# Designing a minibinder against sporulation protein YabP from Halobacteroidaceae

Target sequence: MSKHQVRMDNRELLEIEGVIEVINFSDEQISLATELGPLLILGEDLNIQQLNLDNGELIVDGYINGLDYSQDDNGDGILSNLFK

Starting binder: PRIVYFRMTMDALLYARELRRYGLVRGINIVNDPNAYKIVPDPEQRPKYRMTFPPLPGADEREIDYLARKYRGVIEPAN

Co-folded model of the target and the binder:
């Protein structure tokens, strides 16, 4: 059963399910493809503790500043047609 | 199962992507293993990511090895 779940402990440990792929990694940013779309993790001293691409589990430690699902490539919003 | 070690996180991630892209493995597990003693004694140069995967039946082992070297992976000998 596919699902995407995020658990955060103490803003220091992040456990994520439904990870398809880690797109990019640095100690301040991790970008992921997930079952529910792209996810950007923002933080400090980020490190991958475990990545299992068979079951889609990712464990990250460090200091978590944010989780951002707003990487929507269409960026347009439906509202763009209100102003001809 | 094959085991390949990486010092840099992005190298491990890129290798994993290539393996899956070319259908060479079913599943990949990457673990931060600060005790990977089989590689290099210098702690500053010691790889800390251990990737474990079973190759798919019929996978070209030479391609798996080539890709590991391309991304600076250290291949654990079978023996």
């Amino acid at each position: 059963m596919s699902k995407h779940q995020v658990r955060m402990d103490n803003r220091e440990l992040l456990e994520i399910e439904g990870v398809i792929e880690v797109i990019n990694f640095s100690d301040e940013q991790i970008s992921l493809a997930t079952e529910l779309g792209p996810l950007l993790i923002l933080g400090e001293d980020l490190n991958i503790q475990q990545l299992n691409l068979d079951n889609g589990e990712l464990i990250v430690d460090g200091y978590i500043n944010g989780l951002d699902y707003s990487q929507d490539d269409n960026g347009d919003g439906i509202l763009s047609n209100l102003f001809k | 199962p094959r085991i390949v070690y990486f010092r840099m996180t992005m190298d491990a991630l890129l290798y994993a992507r290539e393996l899956r892209r070319y259908g060479l493995v079913r599943g990949i597990n990457i673990v931060n293993d600060p005790n990977a003693y089989k590689i290099v004694p210098d702690p500053e140069q010691r790889p800390k990511y251990r990737m474990t995967f079973p190759p798919l039946p019929g996978a070209d082992e030479r391609e798996i090895d080539y890709l590991a070297r391309k991304y600076r992976g250290v291949i654990e000998p079978a023996n």

All structures and binding outcomes here are computed predictions, not laboratory measurements.

## Round 1

What happens when T9→S and M10→Q are made together in the binder's first helix?

The pair is predicted to be harmful. Both original residues pack against target F25, and M10 also against N24, whereas the variant cannot be placed reliably. Lost nonpolar surface may be responsible, but neither mutation can be blamed individually.

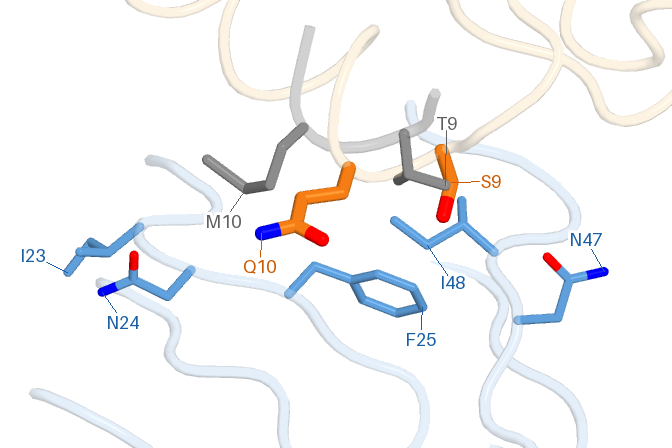
T9→S and M10→Q near target N24, F25 and I48, with old side chains gray, new ones orange and target residues blue. These views use one predicted model apiece and draw its polar contacts as dashes; a bond that most other predictions lack is treated as absent in the text.

## Round 2

How does R20→Q, further along that helix, fare?

Predicted affinity falls. Arginine hydrogen-bonds to the backbone of target I20 and lies against L53. The shorter glutamine only grazes L53, suggesting that reach matters here.

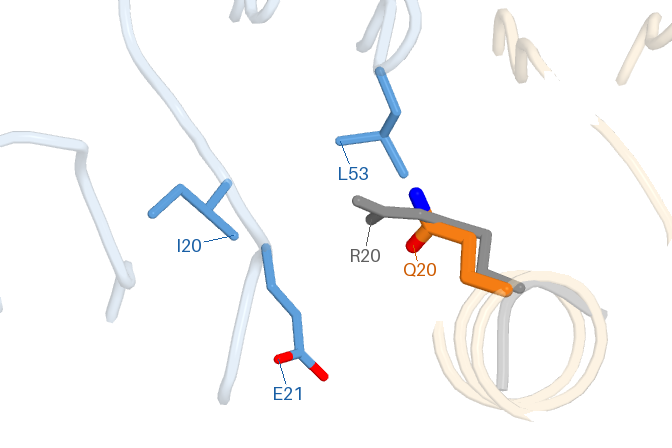
R20→Q beside target I20, E21 and L53.

## Round 3

What does R17→M do in the same helix?

It brings a large predicted loss. R17 only brushes target E21, yet with methionine the binding pose becomes uncertain. A positive charge near that glutamate may matter more than the light contact implies.

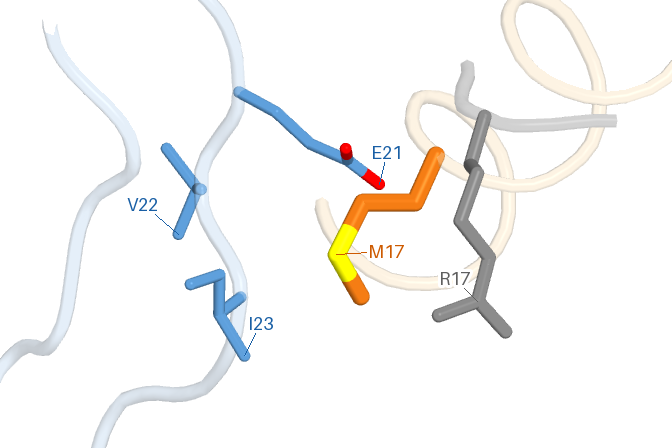
R17→M beside target E21, V22 and I23.

## Round 4

What follows from pairing R20→D with the loop mutation R26→F?

The variant is far inferior by the score and has no dependable pose. R26 has no lasting target contact, while R20 holds target I20 and L53. A short, negative aspartate probably cannot replace it, though the two effects are not separated.

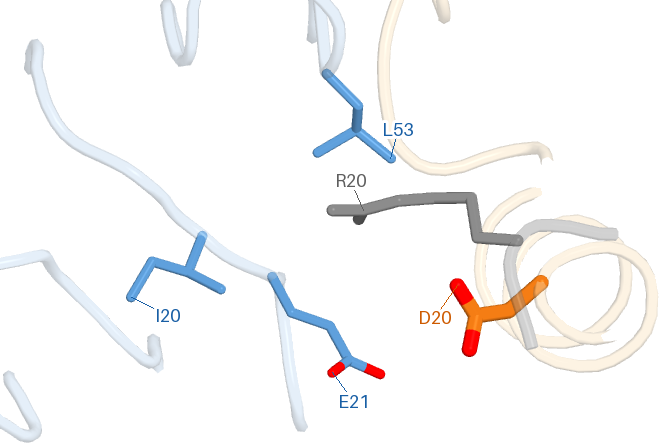
R20→D near target I20, E21 and L53, with the variant overlaid on the earlier design's pose.

## Round 5

How does the binder's helix respond to L13→F?

Predicted affinity falls sharply. Leucine nestles against target V22 and I48, but the phenylalanine variant finds no convincing placement. The rigid ring may be too bulky for this hydrophobic spot.

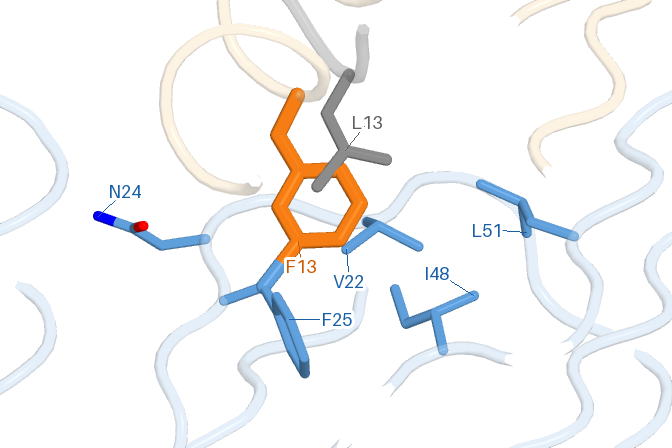
L13→F among target V22, F25, I48 and L51.

## Round 6

What is the effect of Y49→F in the binder's third strand?

It is predicted to be very harmful. Tyrosine hydrogen-bonds to target N47, and with phenylalanine the pose is no longer trustworthy. Only the hydroxyl is removed, which points to that bond as an anchor.

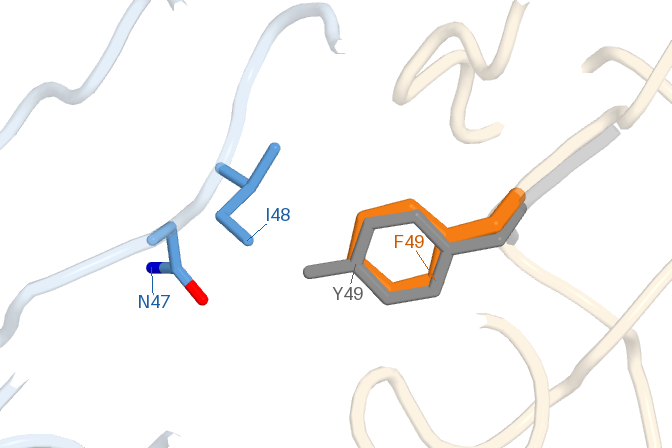
Y49→F beside target N47 and I48.

## Round 7

How do the helix mutations T9→I and Y22→R compare with the starting design?

They give a predicted gain, and both enter the current lead. Isoleucine keeps threonine's contact with target F25 and adds I48, while binder N29 gains packing against target N52. Position 22 has no persistent target contact either way. Better hydrophobic packing is plausible, but this round cannot divide the credit.

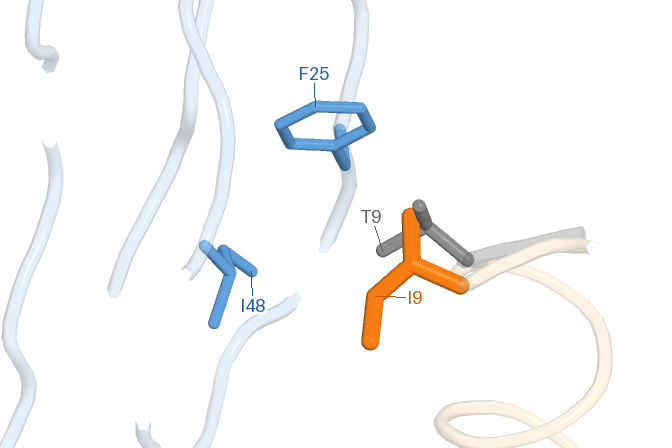
T9→I beside target F25 and I48.

## Round 8

What comes of Q45→G in a binder loop?

Predicted affinity rises, so G45 is carried forward. Neither residue steadily touches the target. Glycine may ease the loop's backbone geometry, but the contacts offer no explanation.

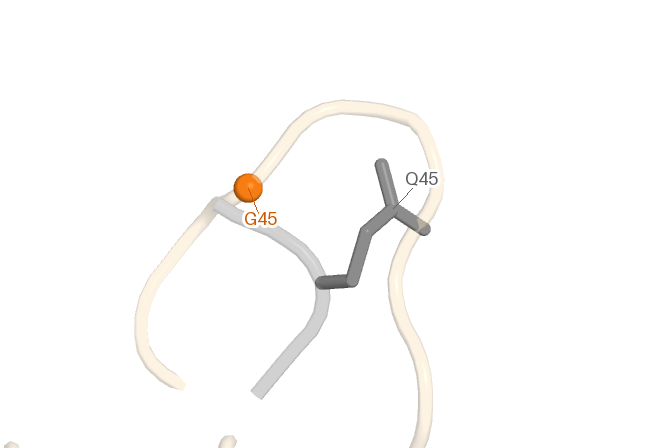
Q45→G, with no target residue close enough to show.

## Round 9

What happens when I9→T restores the original helix residue?

The reversal is a predicted loss, and I9 stays. Both side chains touch target F25, but binder I28 loses its packing against target L53. This isolates a benefit from isoleucine, perhaps because a fully nonpolar side chain seats the helix better.

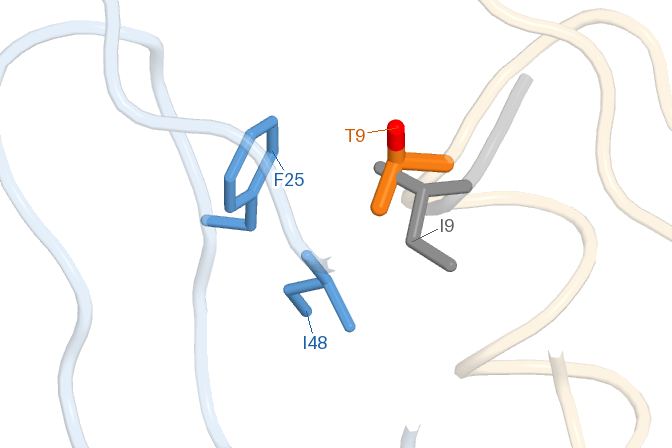
I9→T beside target F25 and I48.

## Round 10

How does I30→L in the binder's second strand compare with the current lead?

It is inferior by the score. The backbone hydrogen bond with target L51 survives, but packing against L51 disappears, as does binder I28's packing on target L53. Isoleucine's branch near the backbone probably suits both the strand and this surface better.

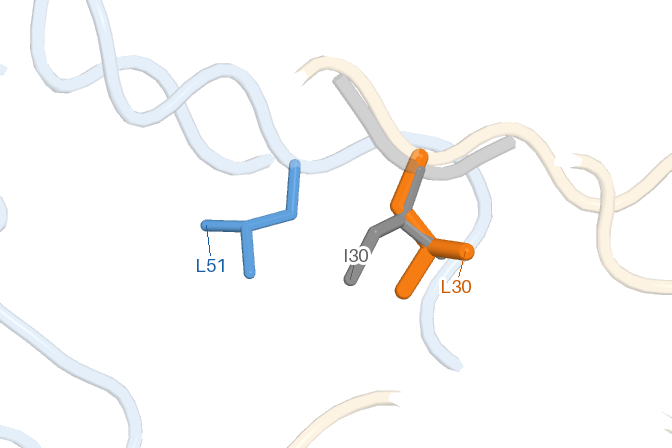
I30→L beside target L51.

## Round 11

What does the helix mutation M10→Q do on its own?

Predicted affinity drops. Methionine rests against target N24 in the current lead, whereas glutamine hydrogen-bonds to the backbone of F25. The new bond may not repay the cost of drawing an amide out of water.

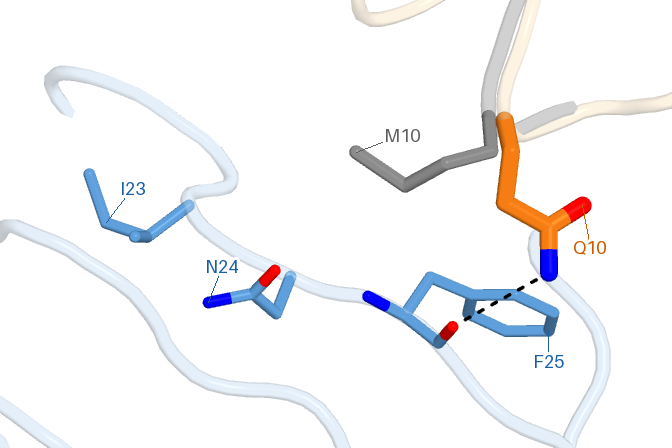
M10→Q beside target I23, N24 and F25.

## Round 12

How does P54→T in a binder loop turn out?

It is predicted to be helpful and joins the current lead. Neither residue has a lasting target contact, and binder M10 even stops packing against target N24. Removing proline may relax the loop, but the contacts do not account for the gain.

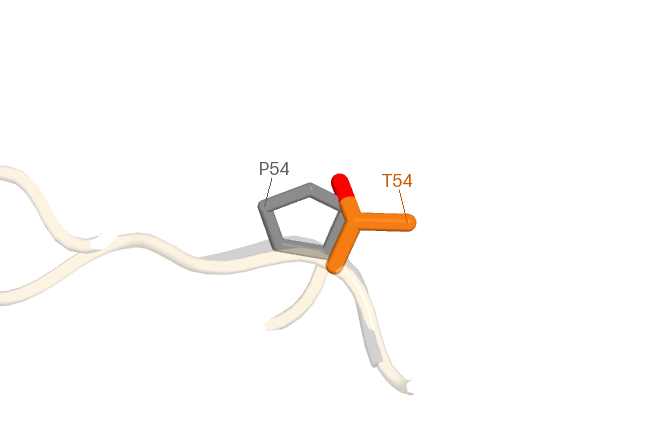
P54→T, with no target residue close enough to show.

## Round 13

What is the result of R20→A in the binder's helix?

The result is a predicted loss. Alanine gives up both the hydrogen bond to target I20 and the packing on L53, although binder M10 picks up target F25. Like glutamine, it seems too short for arginine's double role.

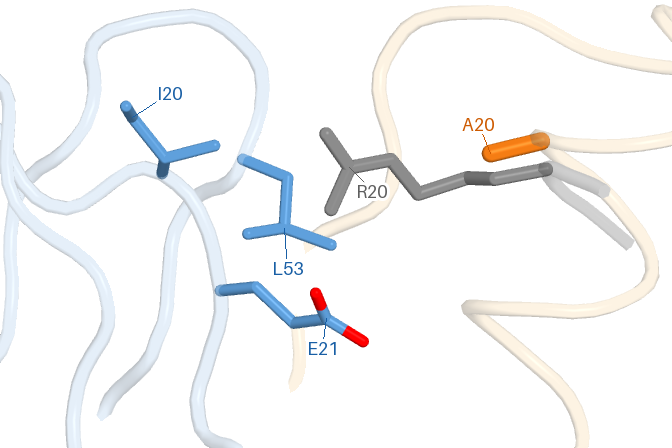
R20→A near target I20, E21 and L53.

## Round 14

What does I28→F do in the loop before the binder's second strand?

Predicted affinity falls steeply. Phenylalanine retains the packing and backbone hydrogen bond with target L53, and adds contact with L51. The contacts alone do not explain the loss, though the ring may crowd the interface.

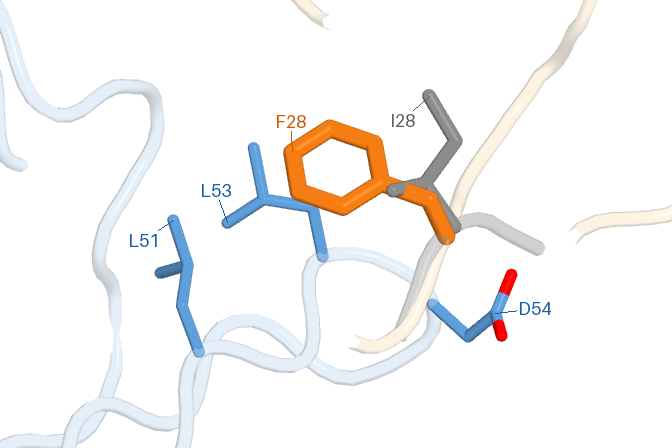
I28→F beside target L51, L53 and D54.

## Round 15

How do V31→L and N32→H fare together in the second strand?

They are predicted to be harmless, with no clear gain, and are not adopted. Leucine packs on target Q50 as valine does. Histidine keeps asparagine's packing and hydrogen bonds with target Q49 and adds a bond to N47, while binder M10 regains target N24. The preserved backbone pairing may explain the tolerance.

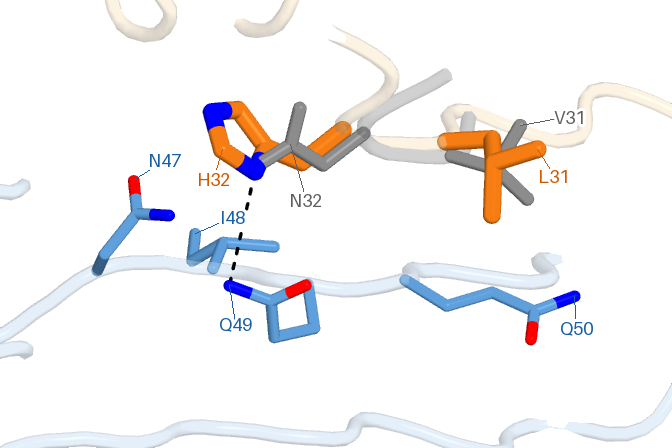
V31→L and N32→H beside target N47, Q49 and Q50.

## Round 16

What happens with I9→F in the binder's helix?

It is inferior by the score, so I9 remains. The ring touches target F25 and I48, as isoleucine does, and also reaches L51. Since threonine also scores below isoleucine, the site appears to prefer a medium-sized nonpolar side chain.

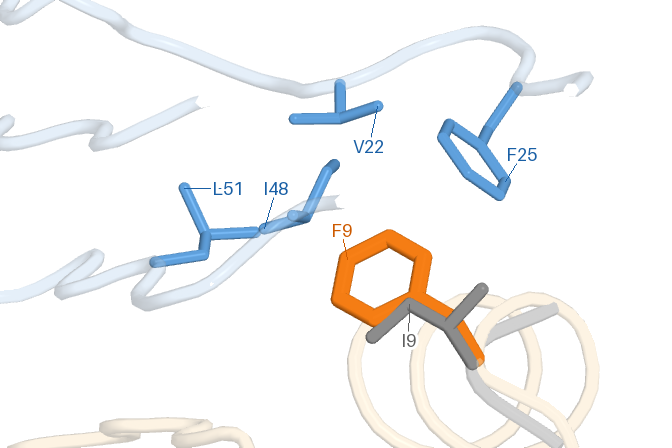
I9→F among target V22, F25, I48 and L51.

## The final design

The best design carries T9→I, Y22→R, Q45→G and P54→T. It is far superior to the start by the score, and its interface is predicted with confidence.

Final sequence: PRIVYFRMIMDALLYARELRRRGLVRGINIVNDPNAYKIVPDPEGRPKYRMTFTPLPGADEREIDYLARKYRGVIEPAN

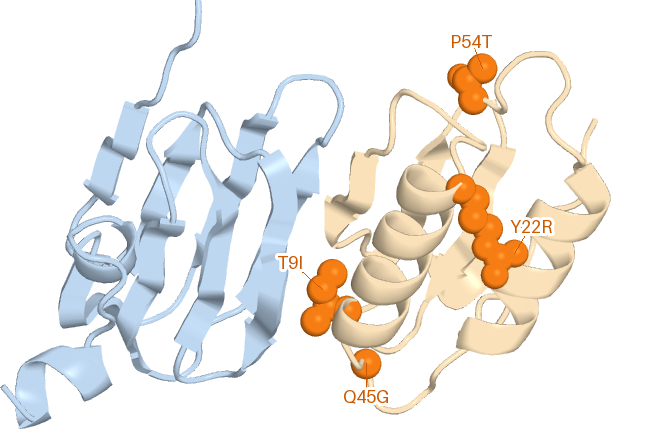
The final complex, with the target pale blue, the binder pale orange and side chains that differ from the start as orange spheres.

## What this target wants

The predictions favor a binder that pairs with the target's strand edge, with backbone hydrogen bonds from binder I28, I30 and N32 to target L53, L51 and Q49. Isoleucine is the preferred side chain at 28 and 30. Binder N29 and V31 engage target Q50, and positions 31 and 32 tolerate leucine and histidine together.

On the binder's helix, the models favor medium-sized aliphatic residues: I9 against target F25 and I48, and L13 against V22. Methionine beats glutamine at 10, despite having no steady contact in the final model.

Polar anchors complete the predicted interface. Binder R17 forms a salt bridge with target E21 and hydrogen-bonds to the backbone of V22 and I23. Binder R20 reaches target I20 and L53, and the hydroxyl of binder Y49 meets target N47.

The predictions argue against shortening or neutralizing those arginines, removing that hydroxyl, or putting phenylalanine at 9, 13 or 28, even where it adds contacts.